# Tuning a helical minibinder against a DUF4267 protein

The starting design is a 90-residue minibinder that lays two helices against a largely helical target, a DUF4267 domain-containing protein from an unclassified *Blastococcus*. All structures and binding changes described here are computed, and none is confirmed by measurement.

Target: MSAIGALGTAARFVLGGVRVLGGTAGLLAPAMIIGRFGDEDPAHNPAAIYGLRLFGVRSVVIGTDLFRLEGRALERALRAAPLIHAGDLATVLTLWRNGQVSSGQARPLAVLSGANTALAVLALAGSRRGGG

Starting design: LKEEIERIERELDEIMRQADEQTLSSQLPVIDVVDEFSKDKDGKDGSGNHIFFVLYAQTFNFFFHVVFMSDVDAKLEELEEELKKLKEKL

Modelled complex:
């Protein structure tokens, strides 16, 4: 009914889709993701591959919950989402500040994490207006 | 009957508040792990292995978060069902 409630629902599903699709890519094709950040031969870095597969599972779970949860469990997940995604952004910014990633690696990750945080805030705000 | 409904609603609110606190507290240790690894000498730019240990930390902390929230969601469902039954009597 309300436009703001509909926008919040759209933000929820966009965020969920981004997390599921990105997580599936990290789970099933980690070498391709690592290679896009300029690593010369990521297939010979098993720690990197394992780390991305684990992170992919995390991302799929986060995204799937936004599609499947209802009622109070959905409310709990929507309240958590801004915190989790802001934490992801803070982590990228700390890695960048510490020189642990290049600017070419950090900028797209920070943009993605920032956009996901904004979507999470919008999703929460829309749910509160629509459900009280 | 109304007093029982109010008590359950207060319990739901308390559980939600505890869940928010757990979510926030779970984010902070990841930052500490990143800073701890950055203090290692000579590995700062070279291998990139530090970033993957950050991914491990993020996922491990999220795993404990999921386990915690599984219990939270079960309790929320239980209380919400009880609340719904009581409200149907009104």
């Amino acid at each position: 009914m309300s436009a703001i409630g509909a926008l919040g629902t759209a933000a929820r599903f966009v965020l969920g889709g981004v997390r599921v699709l990105g997580g599936t890519a990290g789970l099933l094709a980690p070498a391709m993701i690592i290679g896009r950040f300029g690593d010369e031969d990521p297939a010979h870095n098993p720690a990197a591959i394992y780390g991305l597969r684990l992170f992919g599972v995390r991302s799929v779970v986060i995204g799937t919950d936004l599609f499947r949860l209802e009622g109070r469990a959905l409310e709990r997940a929507l309240r958590a989402a801004p915190l989790i995604h802001a934490g992801d952004l803070a982590t990228v910014l700390t890695l960048w500040r510490n020189g642990q990633v290049s600017s070419g690696q950090a900028r797209p990750l920070a943009v993605l994490s920032g956009a996901n945080t904004a979507l999470a805030v919008l999703a929460l705000a829309g749910s509160r207006r629509g459900g009280g | 009957l109304k007093e029982e409904i109010e008590r359950i609603e207060r319990e739901l609110d308390e559980i939600m508040r505890q869940a928010d606190e757990q979510t926030l507290s779970s984010q902070l240790p990841v930052i500490d792990v990143v800073d701890e690894f950055s203090k290692d000498k000579d590995g700062k730019d070279g291998s990139g292995n530090h970033i993957f240990f950050v991914l491990y930390a993020q996922t491990f902390n999220f795993f404990f978060h999921v386990v915690f929230m599984s219990d939270v969601d079960a309790k929320l469902e239980e209380l919400e069902e009880e609340l719904k039954k009581l409200k149907e009597k009104l």

Binder helix 1 runs along the target from Arg72 to Asn98. Helix 2 sets Phe52, Leu55, Tyr56 and Phe62 against the target's mostly nonpolar stretch from Ala47 to Ile62. Binder Asp20, Asp73 and Glu80 form salt bridges with target Arg79, Arg76 and Arg72, respectively.

Each mutant is built on the reference, the best design so far.

## 1. D13E+T23S+V72A

Binder Asp13 has no steady contact, Thr23 rests on target Ala80, Leu83 and Ile84, and binder Val72 meets target Arg76. The prediction flags this mutant as probably far looser than the reference. No reliable pose emerges. Trimming two packing side chains may be responsible, but the changes cannot be separated.

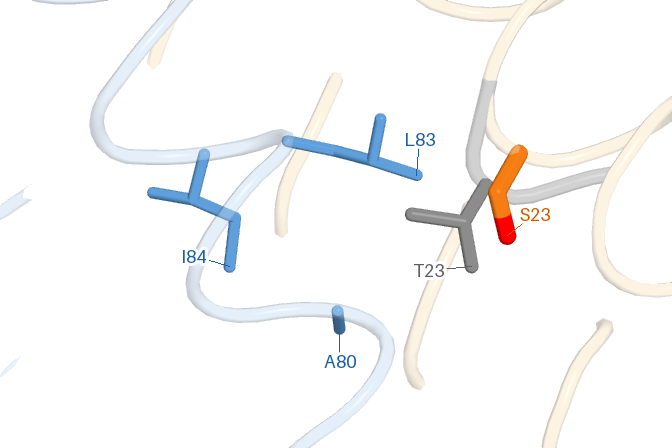
T23S beside target Ala80, Leu83 and Ile84, with the old side chain gray, the new one orange and target residues blue. Each close-up shows one of several predicted models, with close polar atoms joined by dashes; the text goes by what most predictions agree on, which may be fewer bonds.

## 2. G48T

Binder Gly48, in helix 2, has no regular partner. Given G48T, the mutant is expected to roughly equal the reference in binding. Threonine finds no partner either, which probably explains its neutrality.

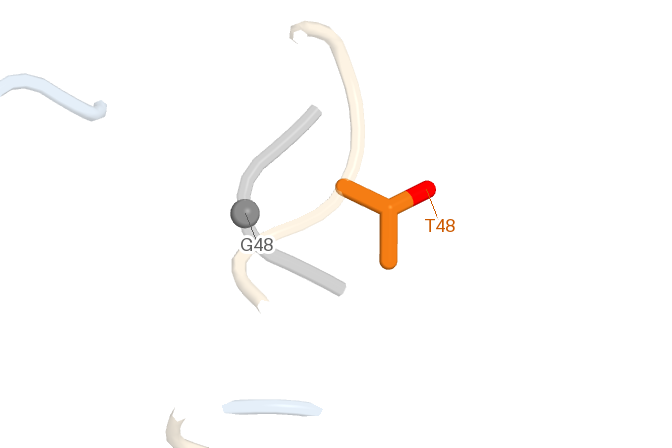
G48T, with no target residue close enough to draw.

## 3. N49I+L55T+Q58K

Binder Asn49 grazes target Asn45. Binder Leu55 lies against target Gly51, Leu52 and Phe55, while binder Gln58 touches target Phe55 and hydrogen-bonds to Asp88. In the computational screen, these changes are predicted to weaken binding greatly. Lys58 gains a salt bridge to target Asp88, but Thr55 reaches only Gly51, and neither covers target Phe55. The new charge pair may be poor compensation for lost hydrophobic packing.

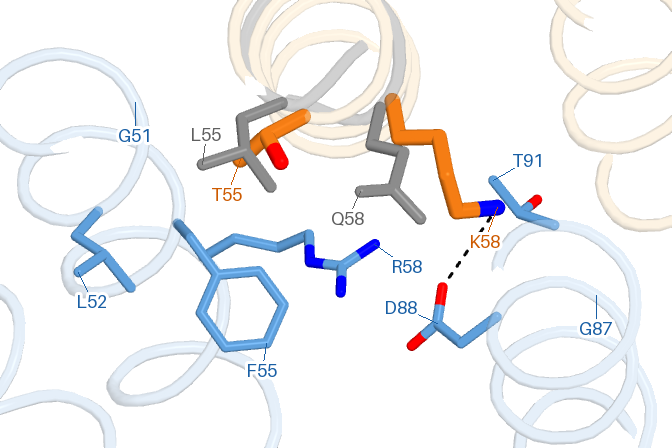
Q58K and L55T near target Gly51, Leu52, Phe55, Asp88 and Thr91.

## 4. F52L

Binder Phe52 sits on target Ala47 and Ala48. F52L is flagged as probably binding far more loosely. Leucine still touches both alanines, but binder Tyr56 loses its hydrogen bond to the Ala47 backbone, and binder Leu55 leaves target Phe55. Phenylalanine's particular shape may help seat this end of the helix.

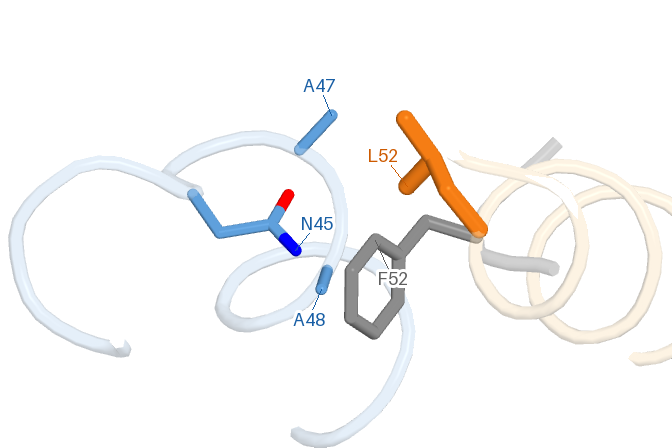
F52L beside target Asn45, Ala47 and Ala48.

## 5. D73Q

Binder Asp73 touches target Ala73 and pairs with Arg76. Given D73Q, binding is expected to fall far short of the reference. The model finds no convincing placement. Glutamine is both neutral and longer, so either property could disrupt the pairing.

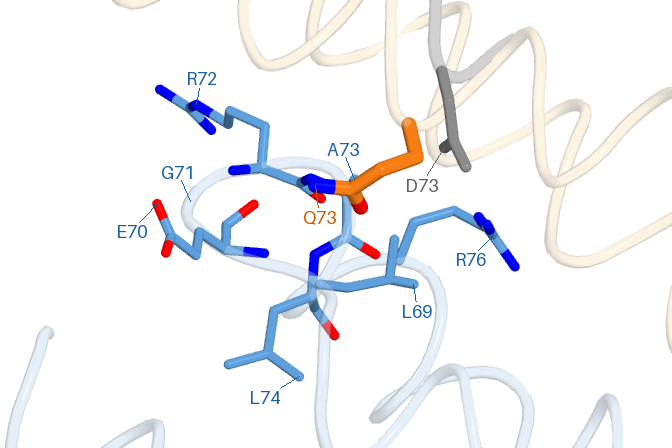
D73Q near target Arg72, Ala73 and Arg76, with the mutant laid onto the earlier design's pose.

## 6. D73E

Here the same binder aspartate, partner of target Arg76, keeps its charge and gains a methylene. The screen predicts much weaker binding, again without a dependable pose. Charge alone appears insufficient: both replacements are longer, suggesting that the site needs aspartate's short reach.

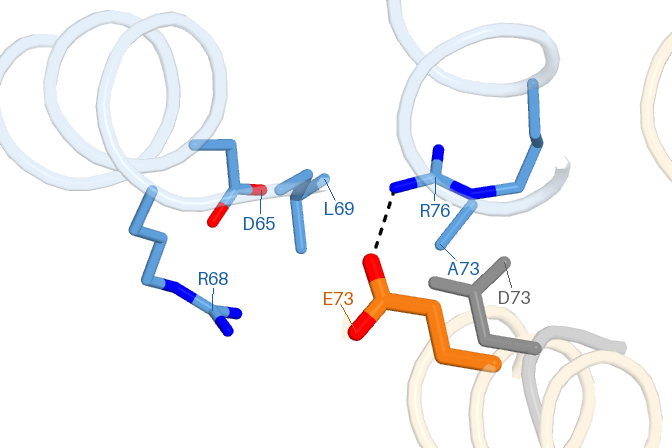
D73E near target Asp65, Ala73 and Arg76.

## 7. P29L

Binder Pro29 lies within helix 1 and makes no steady target contact. P29L is flagged as probably tighter and becomes the reference. Leucine makes no contact either, but the interface shifts: binder Asp13 pairs with target Arg72 and binder Asp35 meets target Thr94, while binder Tyr56 leaves target Leu54. Proline cannot donate a backbone hydrogen bond, so replacing it plausibly gives a more regular helix.

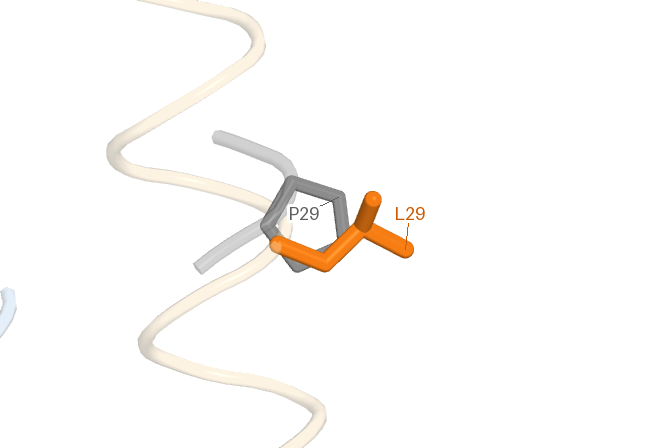
P29L, with no target residue within drawing range.

## 8. G48T

The change at binder Gly48, still without a partner, is now made alongside Leu29. The mutant is expected to bind about as well as the reference. Thr48 again stays off the target, and a new contact between binder Leu55 and target Ala47 brings no evident benefit.

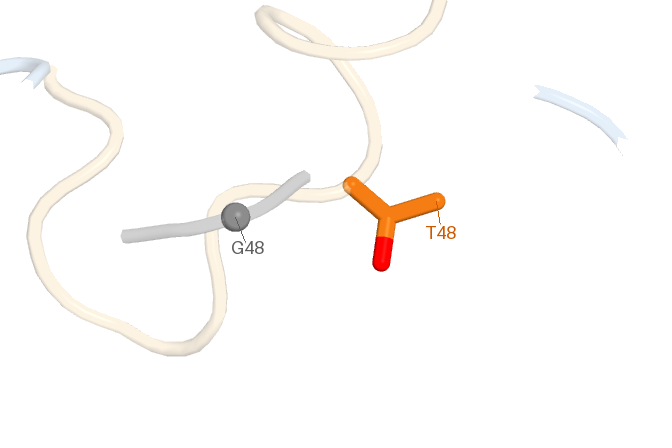
G48T, with the old binder laid onto the new pose and no target residue near enough to draw.

## 9. M16E+S47L+Y56M

Binder Met16 nestles against target Glu75, Arg76 and Arg79. Binder Ser47 and Tyr56 lack steady contacts in this reference. The screen predicts a large loss of binding, and no credible pose forms. Glu16 may sacrifice nonpolar packing and repel target Glu75, although the other changes could contribute.

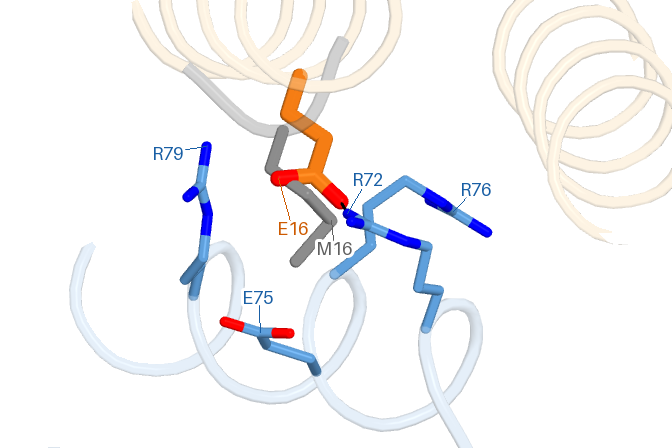
M16E among target Arg72, Glu75, Arg76 and Arg79.

## 10. S47A

Binder Ser47 lies in the connecting loop, without a target partner. S47A is flagged as probably indistinguishable from the reference. Alanine also stays clear, suggesting that the hydroxyl contributes little.

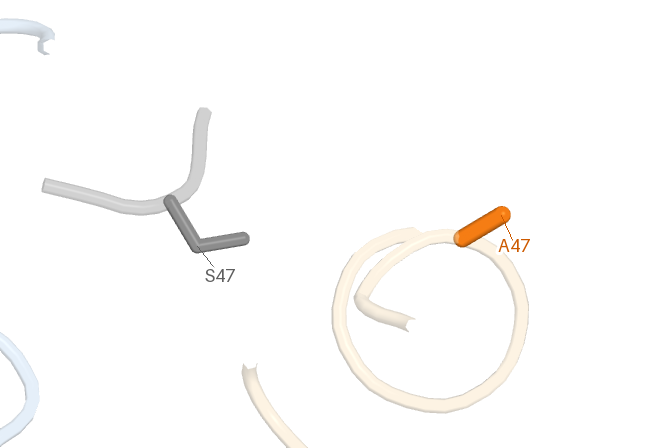
S47A, with the old binder laid onto the new pose and no target residue close enough to show.

## 11. D20P+K39M+E80G

Binder Asp20 pairs with target Arg79, and binder Lys39 brushes target Asn98. Binder Glu80 touches target Gly71 and hydrogen-bonds to the Arg72 backbone. Given these changes, binding is expected to fall well below the reference. The pose becomes uncertain. Two interacting acids disappear, and both proline and glycine tend to destabilize helices, so several causes are plausible.

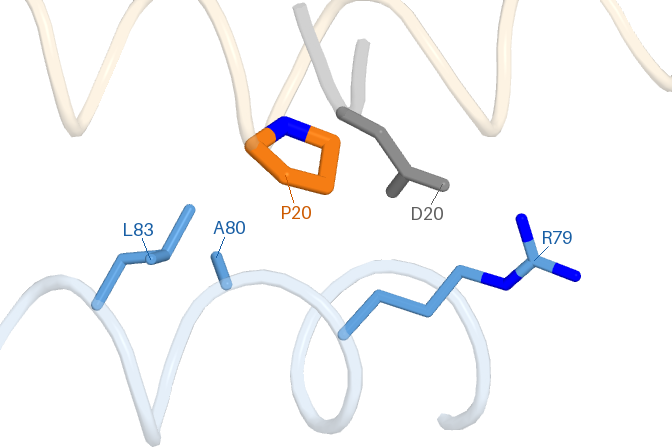
D20P beside target Arg79, Ala80 and Leu83.

## 12. A19L+I51F+F52Y

Binder Ala19 touches target Arg76, while binder Ile51 and Phe52 hold no steady contacts in this reference. The screen predicts substantially weaker binding. Leu19 still meets target Arg76, and neither new ring gains a partner. The contacts do not explain the drop.

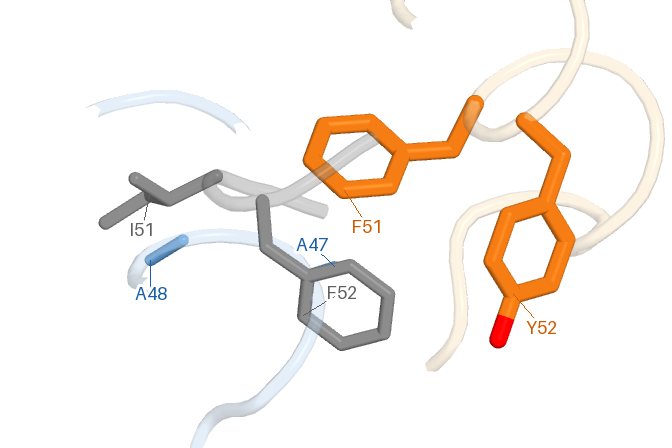
I51F and F52Y near target Ala47 and Ala48, with the old binder laid onto the new pose.

## 13. L12V+A19V+L76I

Binder Leu12 contacts target Arg72, binder Ala19 contacts target Arg76, and binder Leu76 contacts both. The mutant is flagged as probably looser. The valines only skim their arginines, Ile76 retains just target Arg72, and binder Asp13 loses its salt bridge, although Glu80 gains one. These β-branched side chains may fit the arginine stems less well.

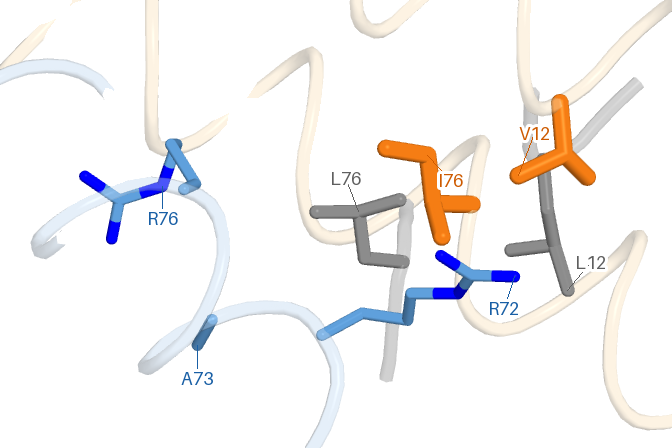
L76I and L12V near target Arg72, Ala73 and Arg76.

## 14. D42K+G48T+V66Q

Binder Asp42, in the loop, and Gly48 have no steady partners, while Val66 rests on target Val61. Given these changes, the mutant is expected to surpass the reference in binding, and all three are carried forward. Gln66 keeps the Val61 contact and hydrogen-bonds to target Asp65. Lys42 stays free, Thr48 grazes target Asn45, and binder Asn49 hydrogen-bonds to that asparagine. Glutamine's combination of packing and polar bonding is an attractive explanation, but no mutant isolates it.

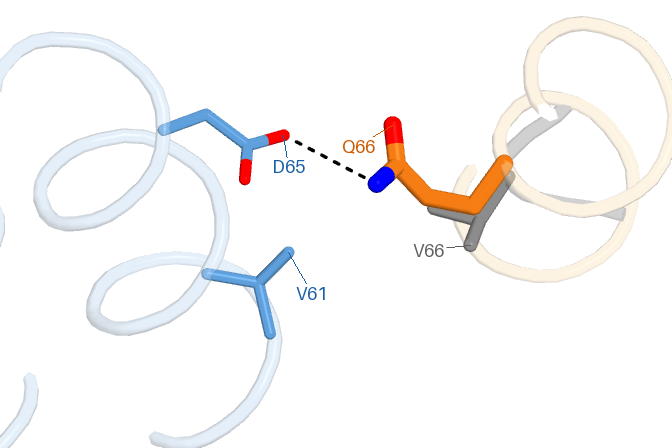
V66Q beside target Val61 and Asp65.

## 15. D20E+I51H+Y56E

Binder Asp20 pairs with target Arg79, and binder Ile51 touches target Val101. Binder Tyr56 covers target Tyr50, Gly51 and Leu54 and hydrogen-bonds to the Ala47 backbone. The screen predicts weaker binding. Glu20 preserves the salt bridge and His51 adds a hydrogen bond to the target Gln100 backbone, but Glu56 scarcely reaches the surface. Losing the ring on this nonpolar patch is the likeliest cost.

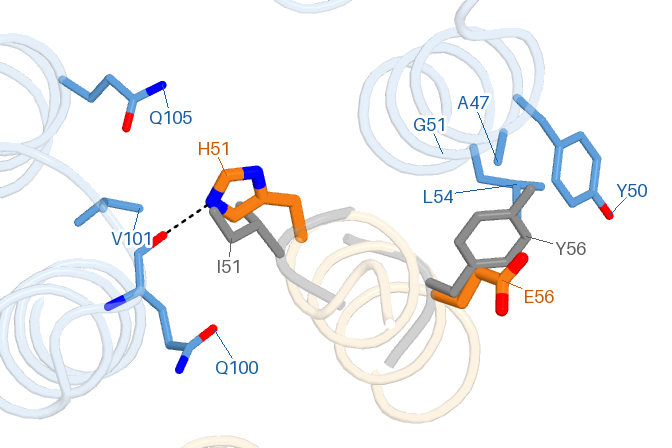
Y56E and I51H near target Ala47, Tyr50, Gly51, Leu54, Gln100 and Val101.

## 16. G46S+N49D+L55F

Binder Gly46 is free of contacts, Asn49 hydrogen-bonds to target Asn45, and binder Leu55 meets target Gly51, Leu52 and Phe55. The mutant is flagged as probably on a par with the reference. Asp49 loses the hydrogen bond, the new phenylalanine retains target Leu52 and Phe55, and binder Ser47 bonds to target Gln105. Gains and losses may cancel.

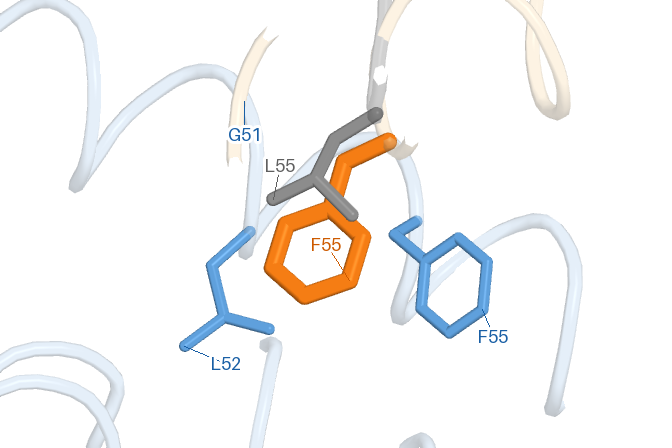
Binder L55F against target Gly51, Leu52 and Phe55.

## 17. L24F+I31L+I51T

Binder Leu24, Ile31 and Ile51 touch target Leu83, Ala90 and Val101, respectively. Given these changes, binding is expected to roughly match the reference, which stays in place. Phe24 retains target Leu83, Leu31 adds target Thr91, and Thr51 shifts to target Gln100. Each keeps a partner, which may explain the tolerance.

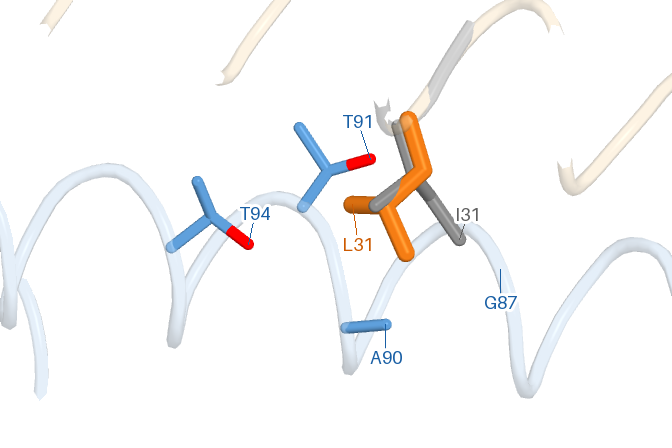
I31L near target Gly87, Ala90, Thr91 and Thr94.

## The final design

The best design is mutant 14, carrying P29L+D42K+G48T+V66Q. It has a confidently modelled interface and is predicted to bind far better than the starting design.

Final sequence: LKEEIERIERELDEIMRQADEQTLSSQLLVIDVVDEFSKDKKGKDGSTNHIFFVLYAQTFNFFFHQVFMSDVDAKLEELEEELKKLKEKL

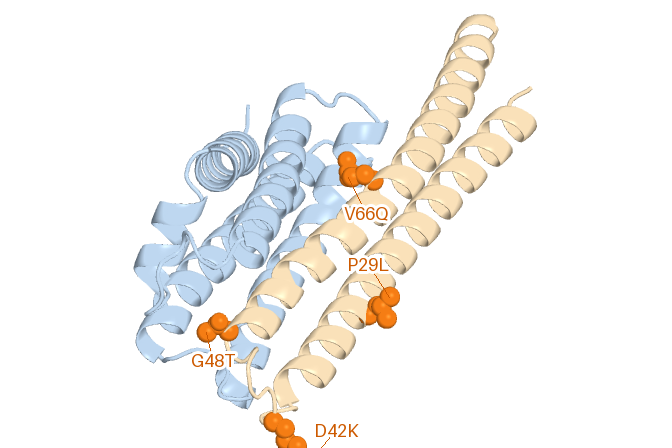
The final complex, with the target pale blue, the binder pale orange and side chains that differ from the start as orange spheres.

## What the predictions favor

Single changes give the clearest guidance on the binder: aspartate at 73 facing target Arg76, phenylalanine at 52 near target Ala48, and helix-friendly leucine rather than proline at 29.

Combined changes suggest the rest. Along helix 2, the predictions favor a large hydrophobic residue at binder position 55, tyrosine at 56, and glutamines at 58 and 66 that pack while hydrogen-bonding to target Asp88 and Asp65. The target's arginines appear to want both acids, at binder positions 20 and 80, and nonpolar support from Met16 and Leu76. Binder Phe62 also packs against target Arg58, Val61 and Ile62, but is untested.

The predictions discourage lengthening binder Asp73, placing proline or glycine at helical contact positions, and trading hydrophobic coverage for charge.